The target is a SAV-6107-like HEPN domain-containing protein from Streptomyces.

Target sequence: MSGVGTQPDGAALASVTVRAAAAWFLDQRTLPRHGTVRAFEDGFRRTLGELIPRVEQLAAASPADDVPAKVARDALVEARRRLGQVEAAGLPGEVERVRRIAKSVLALCGHYDVLVRPRARAGVSPSGAEGEGAP

Starting minibinder: LSFLRGILLWAQEQGYDSYESLRQFLRRFARDYGVSDDELRIMEEFLARNKDKGFTDEAIRRLVEEEERRAR

Folding the sequences together gives this model.
């Protein structure tokens, strides 16, 4: 059946606008209205709901001593902590809470890119030696 | 589309409240933040599809509410 479409990187293509939105939100120097903050928060939360499992899966598939996977797991803990933070009483506090979520969106996008790419340095992982090279 | 509503609401708070001004805003946003041509086309199609409703603060808020209902 030759009709099966090749999806080269649908998640990567979707994440381009996500990165743009997060970067733009973090660049703003004025306080948006509450409804606007909610709109960005909803988008970031949906994105993390998709991105977190993908980064977890990639990290779990990596060797136990893989430094990029360890760093990604730390970022996953932080992202979940931020998603659980209590809403602030006022708009400035809410903007800061959502800014932290946006930072996690950018961080996990970066970790996804690192983990999804094959490592250029071949082949010394089975020995457990200090075989890291410059990437 | 999740972020388009937020971006349009914020653009309107900055004074971009007509179809053409919002379209120009989206094109600049895409250039400055590296949004692909395909994604920009999707954003522009959403904007065009909704231009009959206007882009007042209330109209954009209704679009956000409609999308939230669909997402539930």
């Amino acid at each position: 059946m030759s009709g099966v479409g090749t999806q080269p990187d649908g998640a990567a293509l979707a994440s381009v606008t996500v990165r743009a939105a997060a970067a733009w939100f973090l660049d703003q120097r004025t306080l948006p209205r509450h409804g606007t903050v909610r709109a960005f928060e909803d988008g970031f939360r949906r994105t993390l709901g998709e991105l977190i499992p993908r980064v977890e899966q990639l990290a779990a598939a990596s060797p136990a001593d893989d430094v990029p996977a360890k760093v990604a797991r730390d970022a996953l803990v932080e992202a979940r902590r931020r998603l659980g933070q209590v809403e602030a009483a006022g708009l400035p506090g809410e903007v800061e809470r959502v800014r932290r979520i946006a930072k996690s969106v950018l961080a996990l996008c970066g970790h996804y890119d690192v983990l999804v790419r094959p490592r250029a340095r071949a082949g010394v992982s089975p020995s457990g030696a200090e075989g890291e090279g410059a990437p | 589309l999740s972020f388009l509503r937020g971006i349009l609401l914020w653009a309107q708070e900055q004074g971009y409240d007509s179809y053409e001004s919002l379209r120009q805003f989206l094109r600049r946003f895409a250039r400055d933040y590296g949004v692909s041509d395909d994604e920009l086309r999707i954003m522009e199609e959403f904007l065009a599809r909704n231009k009959d409703k206007g882009f007042t603060d209330e109209a954009i808020r209704r679009l956000v509410e409609e999308e939230e209902r669909r997402a539930r």

All structures here are computed, and the effect of each edit is inferred from those predictions rather than measured.

Is the binder predicted to be worse after K51R than the starting design? No, it is about the same. Binder position 51 lies in a loop, where neither lysine nor arginine makes lasting contact with the target. The starting design remains the current lead.

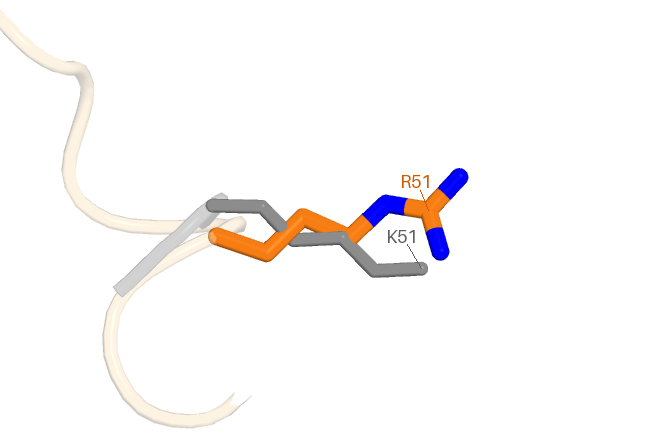
K51R is shown with no target residue near enough to draw; in close-ups, old side chains are gray, new ones orange and target residues blue. Here and below, any dashes link polar atoms that lie close in one sampled model; the text follows the consensus of the predictions, so the two can differ.

Can F3M be regarded as beneficial for engaging the target? Yes, it is predicted to help. In the binder's first helix, methionine covers the same largely nonpolar target patch as phenylalanine: V18, A21, F40, G43 and F44. Its flexible chain may fit there more comfortably. Binder I7 also gains contact with target A21, and binder Q14 forms a hydrogen bond to target Q28. This mutant becomes the current lead.

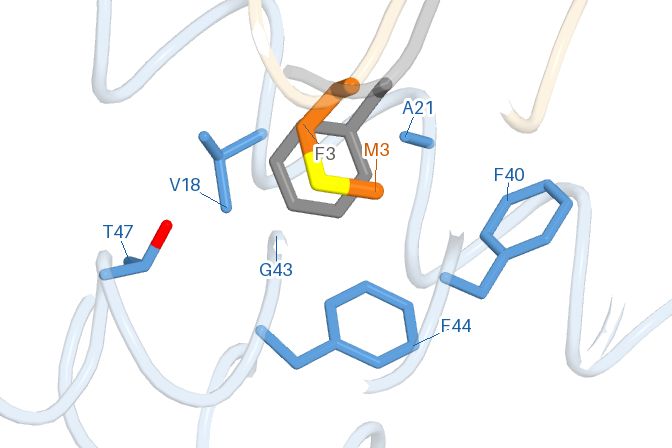
F3M is shown with target V18, A21, F40, G43, F44 and T47.

True or false: the mutant with E13S and E39K binds less tightly than the current lead. True, it is predicted to bind far less tightly. Binder E13, in the first helix, lies against target P32 and R33 and hydrogen-bonds to the R33 backbone and to T36. Binder E39, in the third helix, touches target L13 and hydrogen-bonds to T17. Neither replacement keeps a stable contact, and the binder sits differently on the target. Either loss could be responsible, and both edits are dropped.

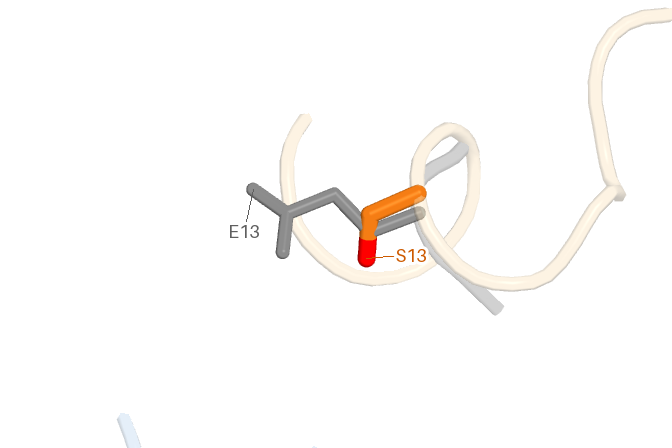
E13S is shown with the two designs superimposed and no target residue close enough to draw.

Is the D38E mutant going to bind the target worse? No, it is expected to bind about equally. The edit lengthens an acidic side chain in the binder's third helix, but neither version engages the target consistently. The current lead stays.

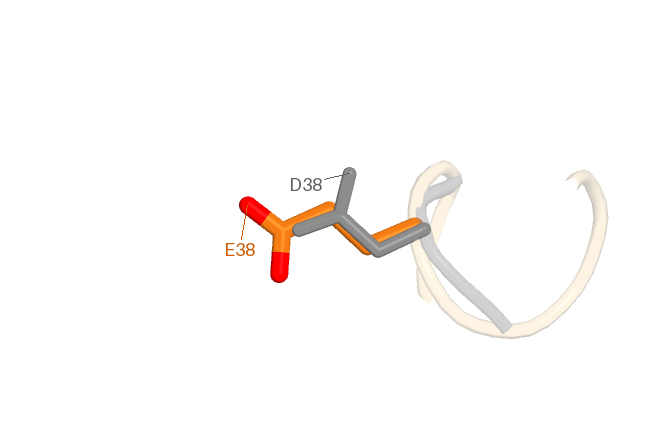
D38E is shown with no target residue nearby.

If M3V and R5W were the only differences from the current lead, would binding remain the same? No, it is predicted to decrease. At binder position 5, in the first helix, tryptophan touches target A39 just as arginine does. Valine at position 3 keeps most of methionine's partners but loses target F40, so it may be too short for the patch. The two effects cannot be separated, and neither edit is kept.

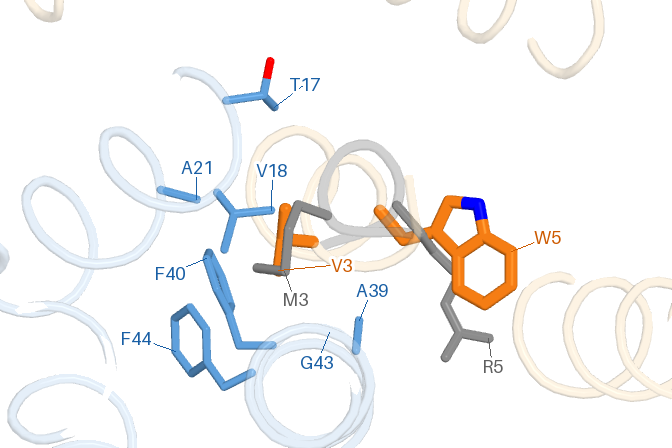
M3V and R5W are shown with target V18, A21, A39, F40, G43 and F44.

True or false: the mutant with E39S and R72K would outperform the current lead. False, it is predicted to underperform. Serine at binder position 39 still hydrogen-bonds to target T17 but no longer reaches L13. At the binder's C-terminus, R72K removes a close approach between like charges involving target R46. That should be a relief, yet the pair fares worse and is set aside.

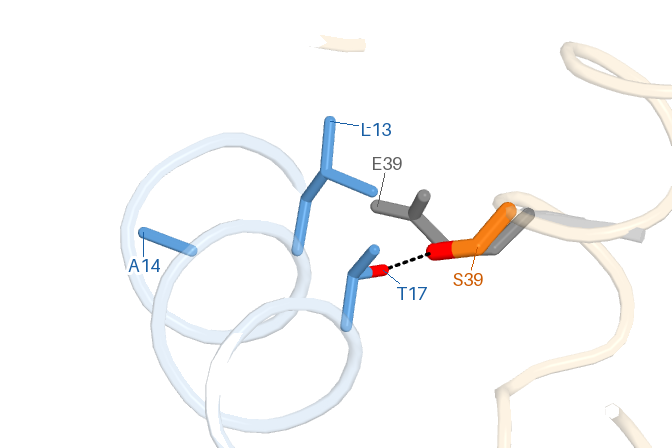
E39S is shown with target L13, A14 and T17.

Is the binder worse after E39K and R72K than the current lead? Yes, it is predicted to bind worse. Lysine at binder position 39 only grazes target T17, losing both the hydrogen bond and the L13 contact, while K72 again stays clear of the target. Glutamate's reach and ability to accept hydrogen bonds may matter, but this mutant shares R72K with the previous one, so that edit could also be at fault. Neither is retained.

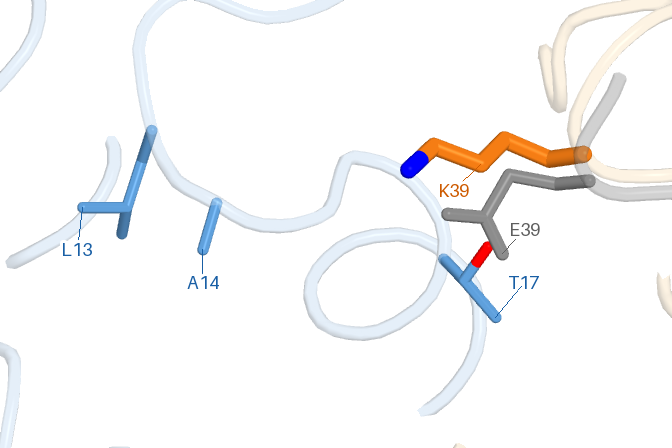
E39K is shown with target L13, A14 and T17.

Can E13K be regarded as beneficial for engaging the target? No, it is predicted to be highly detrimental. The mutant has no reliable modelled placement on the target. Lysine cannot accept hydrogen bonds as binder E13 can, and it would bring a positive charge near target R33, either of which could explain the result. The current lead keeps E13.

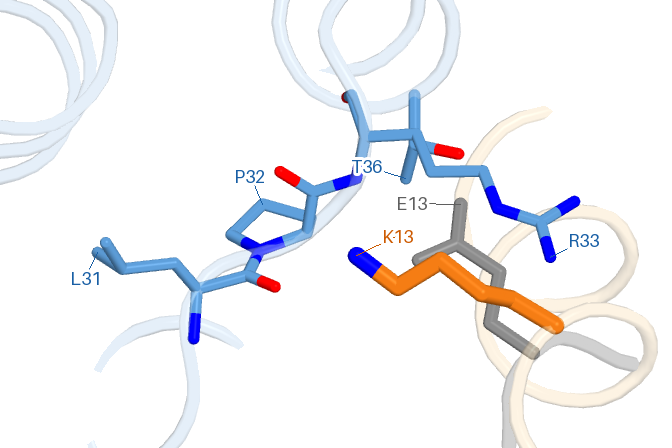
E13K is overlaid on the current lead's pose, beside target L31, P32, R33 and T36.

True or false: the mutant with F25Y and E39D binds less tightly than the current lead. True, its predicted binding is weaker. Tyrosine at position 25, in the binder's second helix, still rests against target W24. The shorter aspartate at binder position 39 keeps the hydrogen bond to target T17 but loses L13. Elsewhere, binder W10 gains a hydrogen bond to target Q28, while binder Q14 loses its bond to Q28 and binder I7 leaves target A21. The cost cannot be assigned to one edit, and both are discarded.

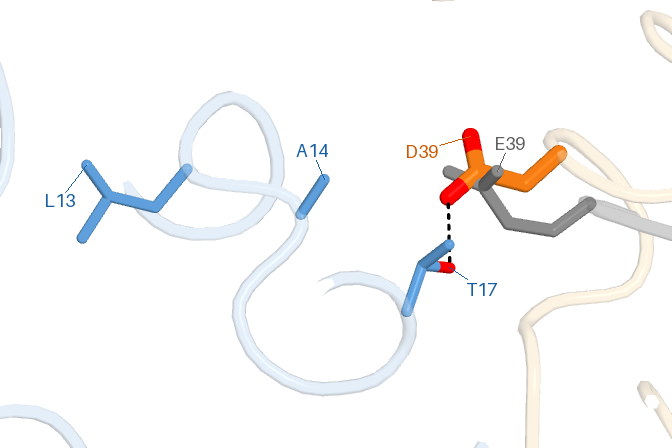
E39D is shown with target L13, A14 and T17.

Is the F25D mutant going to bind the target worse? Yes, far worse by prediction. A small, charged aspartate is a poor partner for the broad ring of target W24, and that contact disappears. Binder W10 also loses touch with the target's own F25, and the hydrogen bond from binder Q14 to target Q28 goes, suggesting a wider disturbance. The edit is not kept.

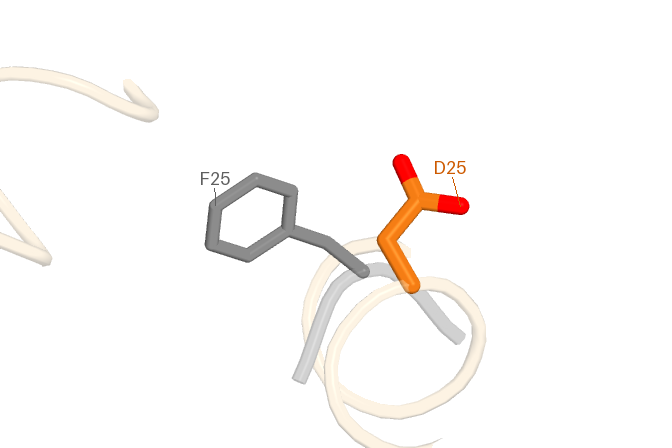
F25D is shown with the two designs superimposed and no target residue within drawing range.

If F25V and S36A were the only differences from the current lead, would binding remain the same? No, it is predicted to fall sharply. In the current lead, binder F25 meets target W24, while S36, in a binder loop, only brushes target V16. The mutant cannot be placed with confidence, so its contacts offer no explanation. Losing the aromatic ring is a plausible cause, though S36A may contribute. Both edits are dropped.

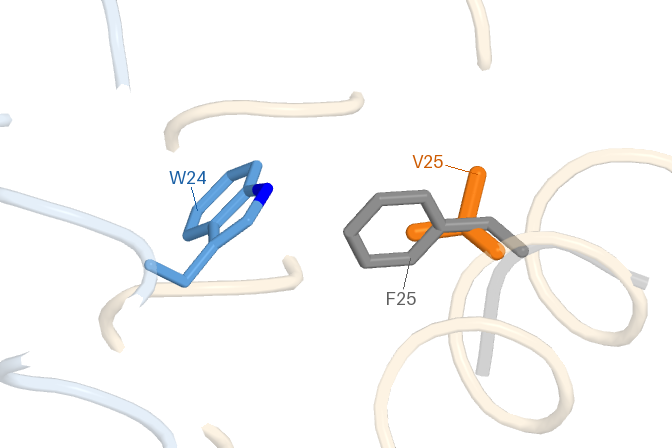
F25V is overlaid on the current lead's pose, beside target W24.

True or false: the F25I mutant would outperform the current lead. False, it is predicted to underperform by a wide margin, and again no dependable binding position emerges. Isoleucine is hydrophobic, so greasiness alone seems insufficient at binder position 25. A flat ring may be needed to meet target W24 or to support the binder's own fold. The phenylalanine stays.

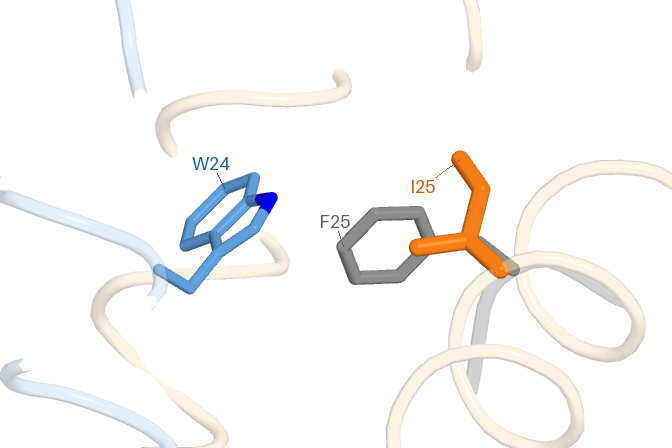
F25I is overlaid on the current lead's pose, next to target W24.

Is the binder worse after R5L and W10Y than the current lead? No, it is predicted to bind far better. In the binder's first helix, Y10 keeps tryptophan's contacts with target W24, F25, Q28, P32, T36 and F40, and adds a hydrogen bond to the backbone of target T30. Binder L5 touches target A39 as arginine does, offering a nonpolar partner for that small methyl side chain. Either edit could drive the gain, and both enter the current lead.

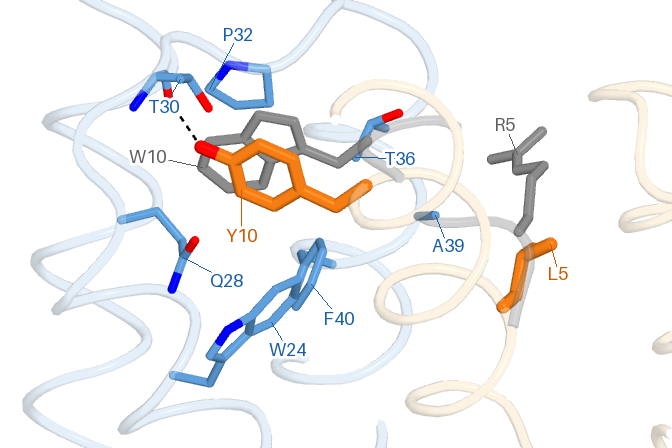
W10Y and R5L are shown with target W24, Q28, T30, P32, T36, A39 and F40.

Can Y33H be regarded as beneficial for engaging the target? No, it is predicted to do great harm. Binder Y33, in the second helix, lies against target A20, A23, W24 and D27, and hydrogen-bonds to D27. Histidine retains only the contacts with A20 and W24. Its smaller ring apparently cannot match the reach of tyrosine and its hydroxyl, so Y33 stays.

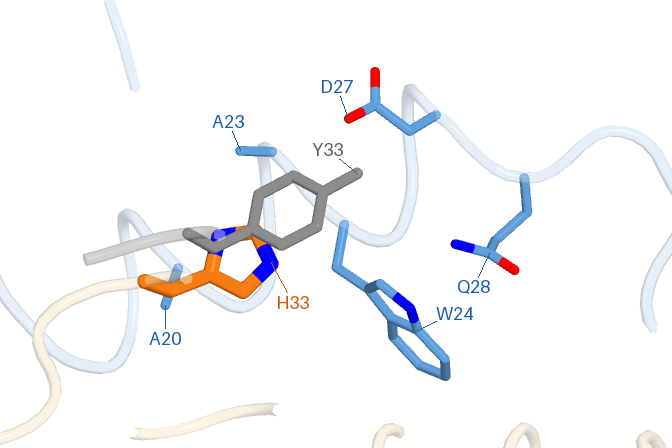
Y33H is shown with target A20, A23, W24, D27 and Q28.

True or false: the M3Q mutant binds less tightly than the current lead. True, it is expected to bind less tightly. Glutamine gains a hydrogen bond to the backbone of target G43, and binder Y10 gains another to target T30. However, glutamine loses target F40, as valine does, and puts a polar amide on a greasy patch. The new bonds seem not to repay those costs, and M3 is retained.

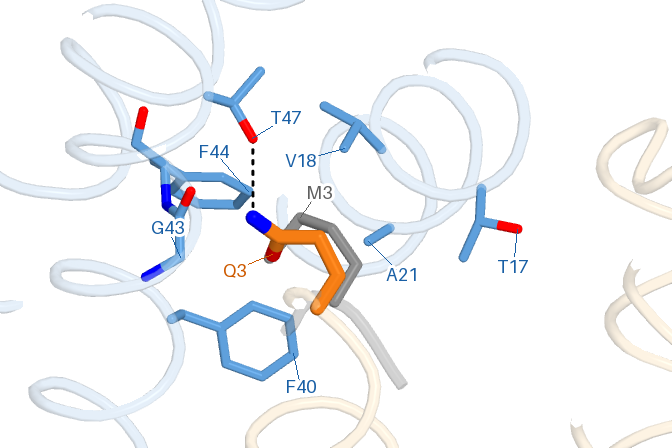
M3Q is shown with target V18, A21, F40, G43 and F44.

Is the mutant with S2I and G6P going to bind the target worse? No, it is predicted to bind better. Binder S2, just before the first helix, only skims target G43 and R46, whereas isoleucine packs against both. Within that helix, binder G6 makes glancing contact with target T36, A39 and F40, whereas proline settles against A39 and F40. Proline often disrupts helices but can be tolerated near their start. Added nonpolar surface plausibly helps, though neither edit is tested alone. This mutant becomes the current lead.

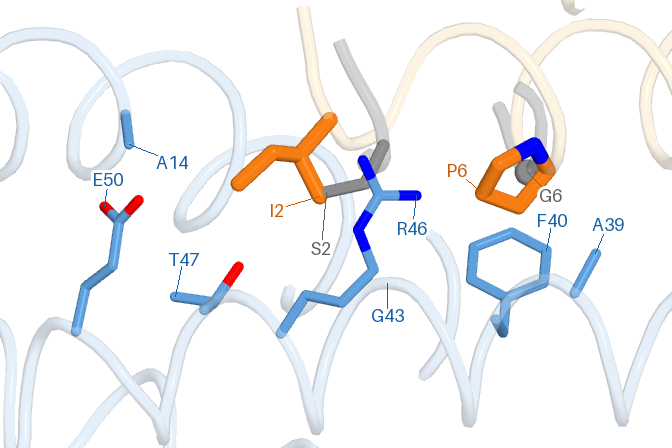
S2I and G6P are shown with target A39, F40, G43 and R46.

If L1F and E13S were the only differences from the current lead, would binding remain the same? No, a large decrease is predicted. At the binder's N-terminus, phenylalanine merely trades a faint contact with target T17 for one with L13. Binder S13 still touches target R33 but loses P32, T36 and glutamate's hydrogen bonds. Binder L5, I7 and Y10 also lose target A39, A21 and Q28, respectively. Given the E13K result, E13S is the likelier cause, although it is not isolated. Neither edit is kept.

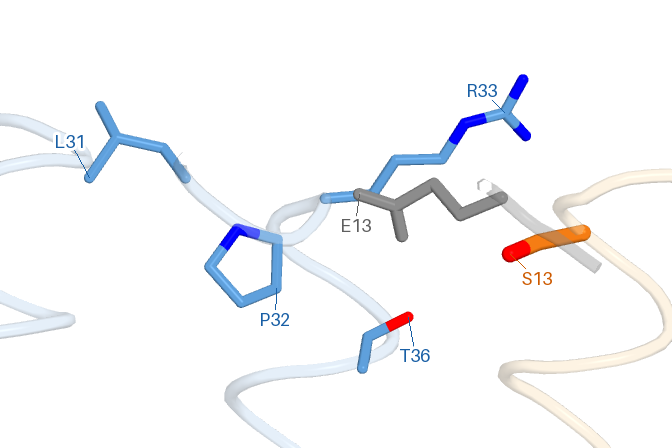
E13S is shown with target L31, P32, R33 and T36.

The best design overall carries S2I, F3M, R5L, G6P and W10Y. It has a confidently modelled interface and is predicted to bind far better than the starting design.

Final sequence: LIMLLPILLYAQEQGYDSYESLRQFLRRFARDYGVSDDELRIMEEFLARNKDKGFTDEAIRRLVEEEERRAR

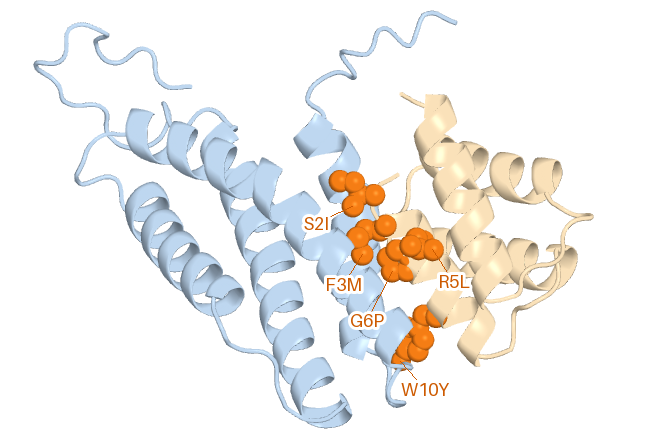
The final complex shows the target in pale blue, the binder in pale orange and the side chains that differ from the start as orange spheres.

The predictions favor a binder whose first helix lays nonpolar side chains along the target. Methionine at binder position 3 suits the patch around target V18, A21, F40 and F44, while I2, L5 and P6, introduced only in paired edits, cover the neighboring A39, F40, G43 and R46. Farther along, they favor tyrosine at binder position 10, combining broad packing with a hydrogen bond to the target T30 backbone, and glutamate at 13, bonding to target R33 and T36.

Around target W24, they favor aromatic rings from the second helix: binder F25, the untested F29, and Y33, which also bonds to target D27. Glutamate at binder position 39, reaching target L13 and T17, appears preferable too, though it is never changed alone.

The predictions argue against a polar or short side chain at binder position 3, lysine or probably serine at 13, a nonaromatic residue at 25 and histidine at 33. Conservative swaps away from the interface, at 38 and 51, make little predicted difference.